User: An arginine stands among hydrophobic side chains at a site on the small subunit of nitrite reductase (NAD(P)H) from Verrucomicrobiota. How does this 81-residue minibinder meet it?

Target: MKKVAQTPFNKICEMNDIPHNAGVCALVDGKQIALFRIGDENELYAISNYDPFSKANVISRGIVGTMGEIPKVASPIYKQQFNLTNGQCIDNPKVSIPTYPIREQGGVVYVSAIENC

Starting binder: QSFAEFLIEYLLKYLQEFFEQYPATEFFKKITEEEGYDLVRVFYERGMDEEDEDFKILIERWKKQIKIELKIQQNTEEEEE

Advisor: The structures and binding outcomes here are all computed, not measured. That arginine, target Arg61, forms salt bridges with Glu35 on the binder's second helix and Glu69 on its third. Binder Phe27 and Ile31 rest against target Leu27, and binder Lys71 pairs with target Asp17. Each mutant is built on and compared with the working design, the best binder so far.

User: Is binding preserved with alanine in place of Glu35, lysine in place of Arg46 and serine in place of Asn75?

Advisor: No, predicted binding is greatly reduced. Ala35 cannot form the salt bridge to target Arg61, Lys46 gives up the arginine's contact with target Tyr78, and Ser75 only grazes target Ile12. Either loss could matter.

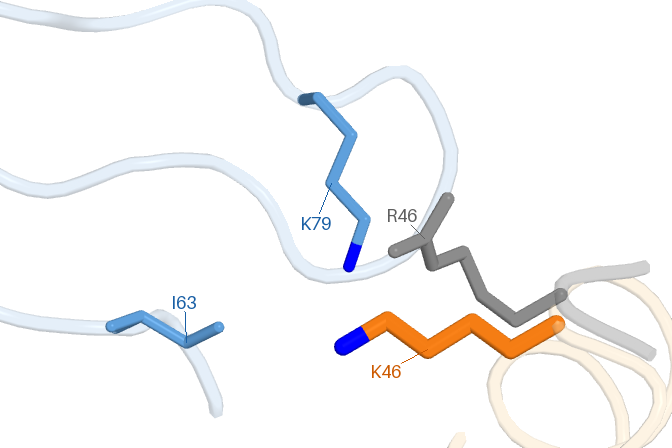
Lysine (orange) in place of Arg46 (gray, overlaid on the new pose), with target Ile63 and Lys79 in blue. Each close-up shows one of several predicted models, with close polar atoms joined by dashes; the text goes by what most predictions agree on, which may be fewer bonds.

User: Weaker or stronger: the binder with tyrosine in place of Glu45?

Advisor: Much weaker, as modelled. On the second helix, the glutamate hardly reaches target Tyr78, whereas the tyrosine lies against it. That added contact doesn't explain the drop.

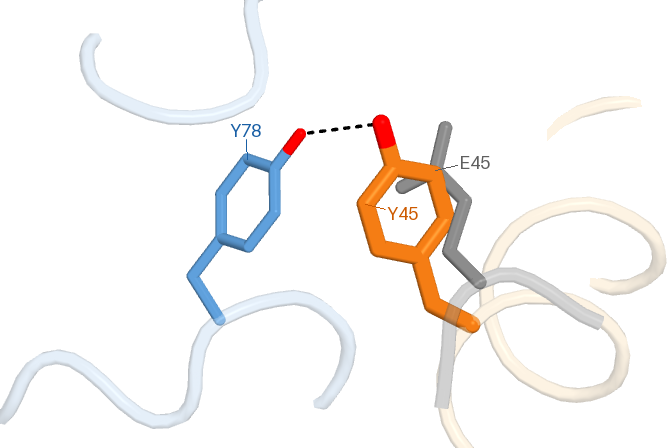
Tyrosine in place of Glu45, overlaid, with target Tyr78.

User: How would you categorise methionine in place of Arg41, tryptophan in place of Val42 and valine in place of Arg46?

Advisor: Strongly affinity-reducing, by prediction. Trp42 keeps contact with target Ile77, hydrogen-bonds to its backbone and reaches neighbouring Pro76. However, Arg41's hydrogen bond to the target Ser54 backbone goes, as does Arg46's contact with target Tyr78. Those losses may outweigh the gains.

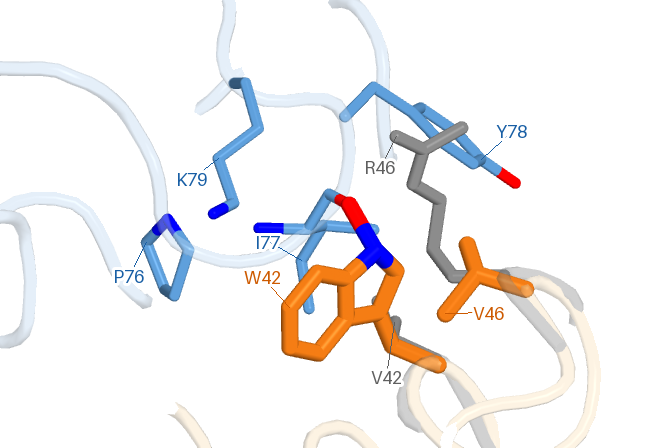
Tryptophan in place of Val42 and valine in place of Arg46, overlaid, with target Pro76, Ile77, Tyr78 and Lys79.

User: Does leucine in place of Phe43 leave binding unchanged?

Advisor: No, computed binding goes down. Neither side chain touches the target consistently here, so the cause may be indirect, perhaps in how the second helix sits.

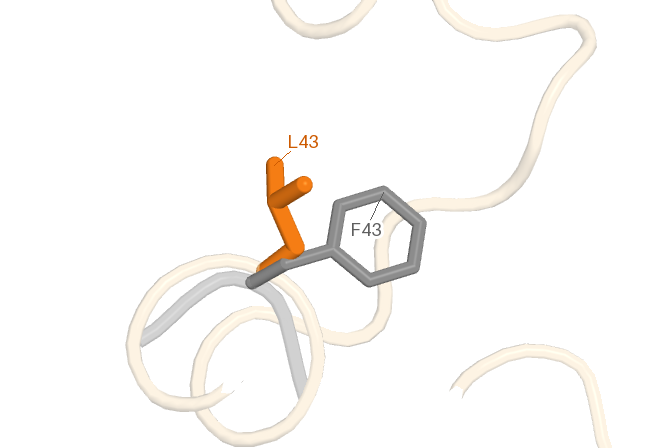
Leucine in place of Phe43, overlaid, with no target residue close enough to draw.

User: Does binding hold with tyrosine in place of Glu35 and methionine in place of Arg46?

Advisor: No, it is predicted to fall sharply. Tyr35 meets target Cys25 and Gln32 instead of pairing with target Arg61, and Met46 loses target Tyr78. Binder Asp38 and Leu39 gain contacts, but apparently these cannot compensate.

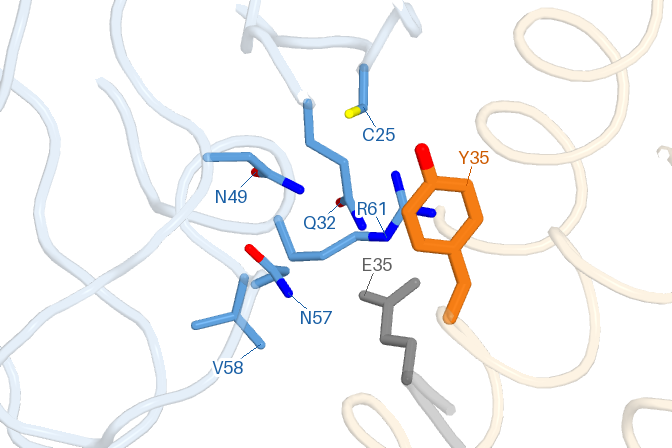
Tyrosine in place of Glu35, with target Cys25, Gln32, Asn57, Val58 and Arg61.

User: Weaker or stronger with valine in place of Leu58 and aspartate in place of Glu69?

Advisor: Weaker, in the prediction. Both edits shorten third-helix side chains. Val58 no longer reaches target Arg61 or Pro76. Asp69 loses target Val24 but keeps the salt bridge and a hydrogen bond to the target Cys25 backbone. Neither edit can be blamed alone.

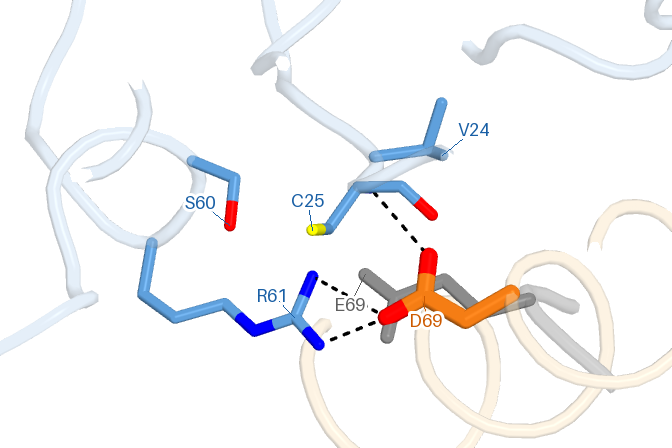
Aspartate in place of Glu69, with target Val24, Cys25, Ser60 and Arg61.

User: Which category fits glutamine in place of Glu69?

Advisor: Severely affinity-reducing, as computed, and the mutant has no reliable placement on the target. Glutamine is about glutamate's size but uncharged, which suggests that the charge facing target Arg61 is what counts.

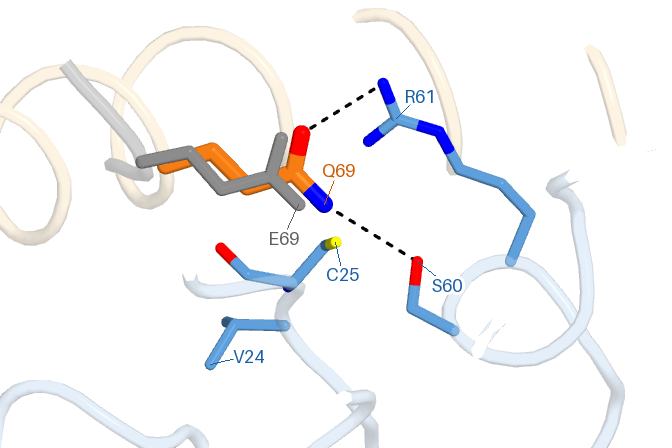
Glutamine in place of Glu69, with target Val24, Cys25, Ser60 and Arg61.

User: Is binding unchanged with valine in place of Ile31, valine in place of Ile68 and lysine in place of Glu69?

Advisor: No, predicted binding drops steeply, and the pose is too uncertain to read. Ile31 normally touches target Leu27, and Ile68 target Asp17, Pro19 and Val24. Repulsion between Lys69 and target Arg61 is plausible, though the valines may contribute.

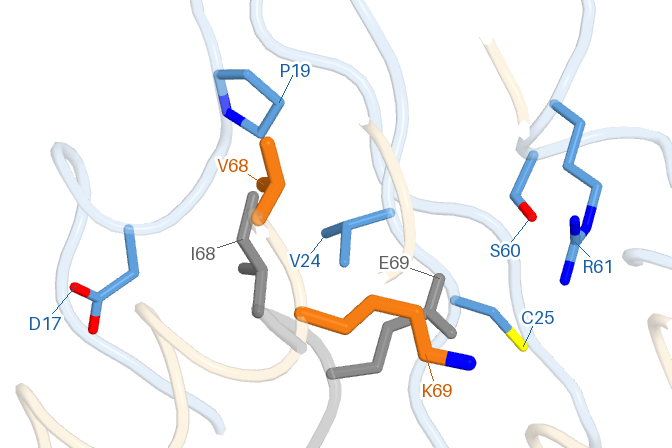
Lysine in place of Glu69 and valine in place of Ile68, with target residues including Asp17, Pro19 and Arg61.

User: Is binding preserved with asparagine in place of Val42?

Advisor: Preserved and improved, by prediction, so Asn42 enters the working design. Both side chains lie against target Ile77, leaving the gain unexplained by contacts. A small amide may suit the nearby polar backbone better.

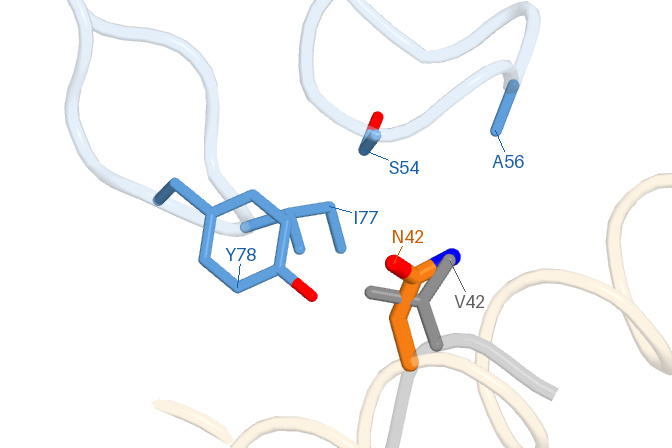
Asparagine in place of Val42, with target Ser54, Ala56, Ile77 and Tyr78.

User: Weaker or stronger with glutamine in place of both Glu35 and Glu69?

Advisor: Far weaker, as modelled, with no dependable pose. Both acidic partners of target Arg61 become neutral, again pointing to a need for negative charge there.

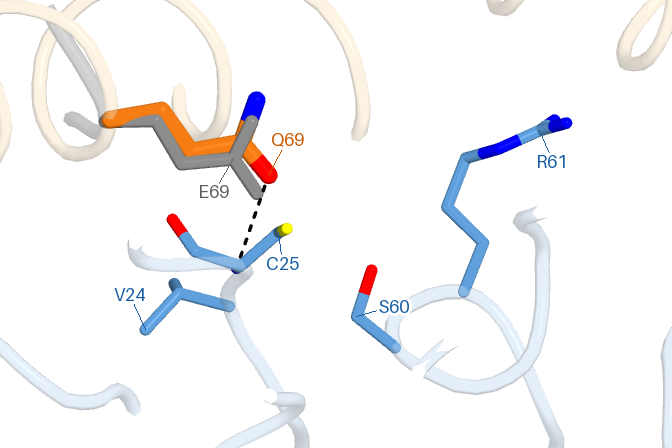
Glutamine in place of Glu69, with target Val24, Cys25, Ser60 and Arg61.

User: Categorise aspartate in place of Glu69, asparagine in place of Gln73 and isoleucine in place of Thr76.

Advisor: Affinity-enhancing, as predicted, and all three carry forward. Asp69 retains the salt bridge and backbone hydrogen bond. Where Gln73 simply leans on target Leu27, Asn73 hydrogen-bonds to the backbone of target Cys25 and Leu27. Ile76 settles against target Ile12, which threonine only brushes. The shorter amide may fit this strand better, but no edit earns the credit alone.

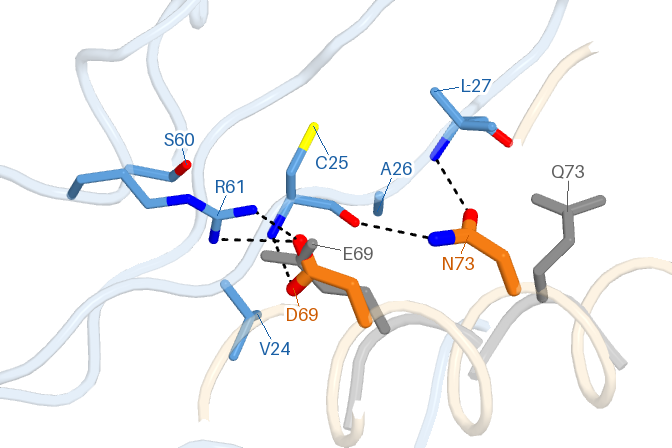
Aspartate in place of Glu69 and asparagine in place of Gln73, with target residues including Cys25, Ala26, Leu27 and Arg61.

User: Do glutamate in place of Asp38 and methionine in place of Ile76 leave binding unchanged?

Advisor: No, expected binding goes down. Glu38 keeps the contact with target Ala56, and Met76 extends from target Ile12 to Leu27 and Val28, while binder Glu79 stops resting on target Lys11. The contacts offer no clear cause.

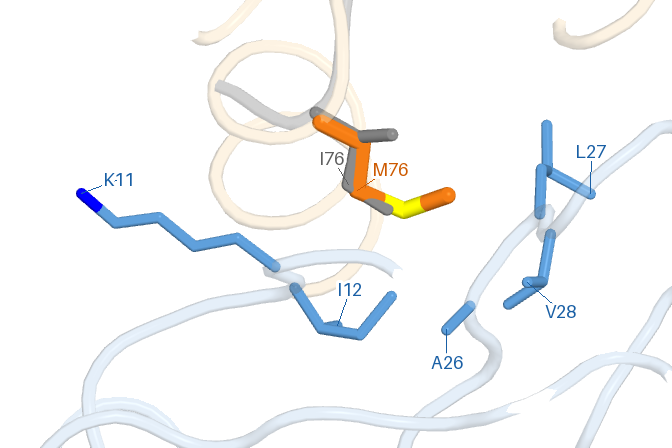
Methionine in place of Ile76, with target Lys11, Ile12, Ala26, Leu27 and Val28.

User: Is binding preserved with lysine in place of Glu33?

Advisor: Yes, essentially preserved in the prediction. Neither residue engages the target steadily, which probably explains why this second-helix position tolerates a charge reversal. The working design keeps Glu33.

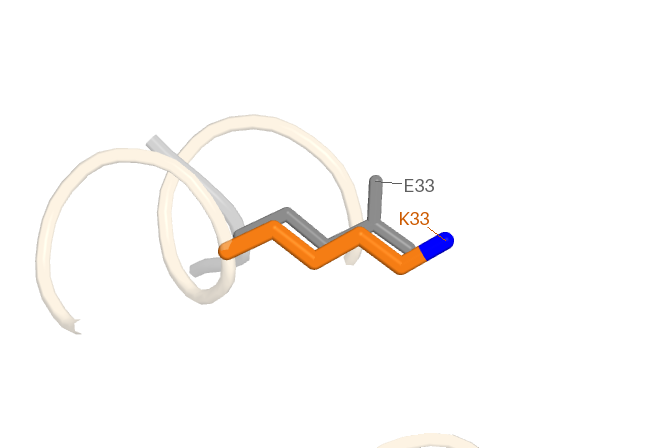
Lysine in place of Glu33, with no target residue near enough to draw.

User: Weaker or stronger with glutamate in place of Leu39 and tyrosine in place of Ile76?

Advisor: Much weaker, as computed. Leu39 skims target Val58, Pro76 and Ile77, whereas Glu39 hydrogen-bonds to target Tyr78. Tyr76 trades target Ile12 for Leu27 and the Gly30 backbone. The binder shifts and Glu35 loses its salt bridge to target Arg61, which may cost more than the new bonds return.

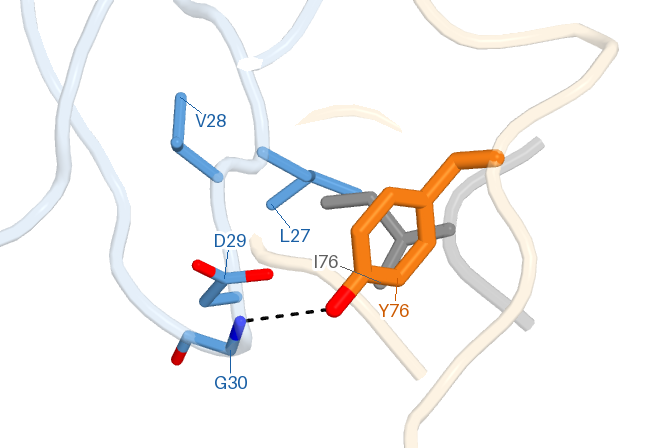
Tyrosine in place of Ile76, overlaid, with target Leu27, Val28, Asp29 and Gly30.

User: How would you categorise glutamine in place of Ile76?

Advisor: About affinity-neutral, by prediction, so Ile76 stays. Gln76 leaves target Ile12 and just brushes Leu27, while binder Glu79 loses its salt bridge to target Lys11. Either those contacts matter little, or binder Ile68 regaining target Val24 offsets them.

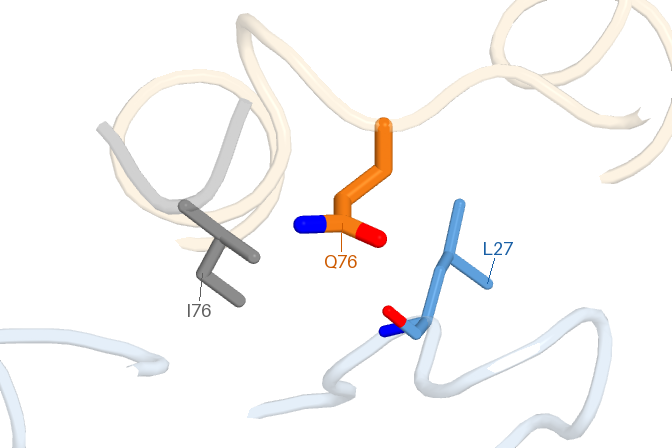
Glutamine in place of Ile76, overlaid, with target Leu27.

User: Is binding unchanged with valine in place of Ile31 and asparagine in place of Glu79?

Advisor: No, modelled binding goes up, and both edits are kept. Val31 retains target Leu27 and adds Gln32. Asn79, in the binder's tail, still touches target Lys11 without the salt bridge, so that charge pair looks dispensable. Which edit helps is unresolved.

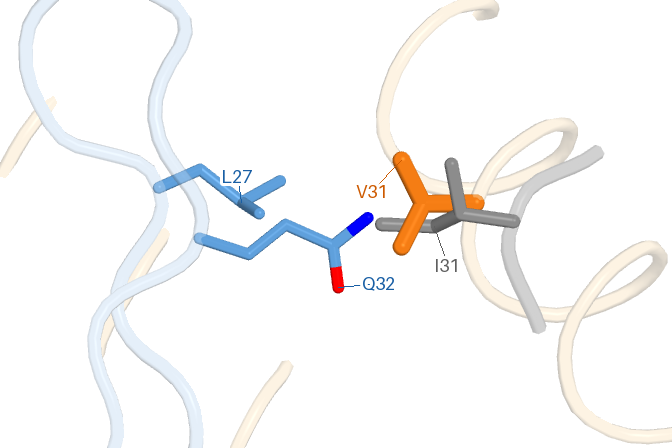
Valine in place of Ile31, with target Leu27 and Gln32.

User: Which design comes out best overall?

Advisor: The one carrying Val31, Asn42, Asp69, Asn73, Ile76 and Asn79. It has a confidently modelled interface and is predicted to bind far better than the starting binder.

Final binder: QSFAEFLIEYLLKYLQEFFEQYPATEFFKKVTEEEGYDLVRNFYERGMDEEDEDFKILIERWKKQIKIDLKINQNIEENEE

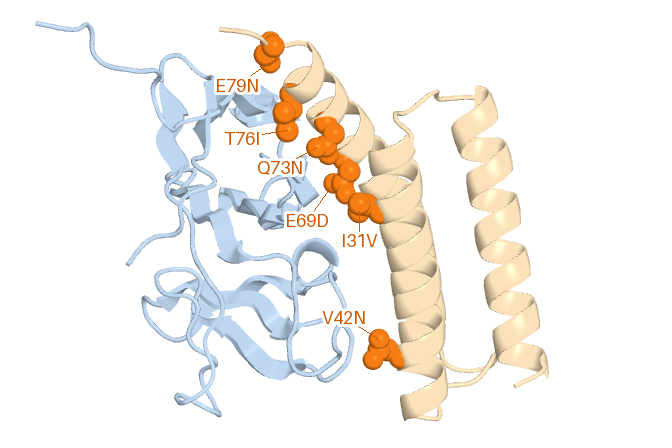
The whole final complex, with the target pale blue, the binder pale orange and side chains that differ from the start as orange spheres.

User: What does this target want from a binder?

Advisor: Above all, the predictions favor negative charge beside target Arg61. The clearest case is binder position 69, where glutamate or aspartate also hydrogen-bonds to the target Cys25 backbone. Glutamate at 35 and arginine at 46, the latter against target Tyr78, also look worth keeping, as does leucine at 58, though that evidence comes from combined edits.

They also favor small amides near the target's backbone. Binder Asn42 helps on its own and bonds to target Ser54 in the final model, while Asn73 bonds to target Cys25 and Leu27. Hydrophobic binder residues at 27, 28 and 31 cover target Leu27, and position 76 accepts isoleucine or glutamine.

They disfavor a neutral amide at binder position 69, tyrosine at 45 and leucine at 43, and probably lysine at 69 too. Extra contacts are best avoided when they come at the expense of either salt bridge to target Arg61.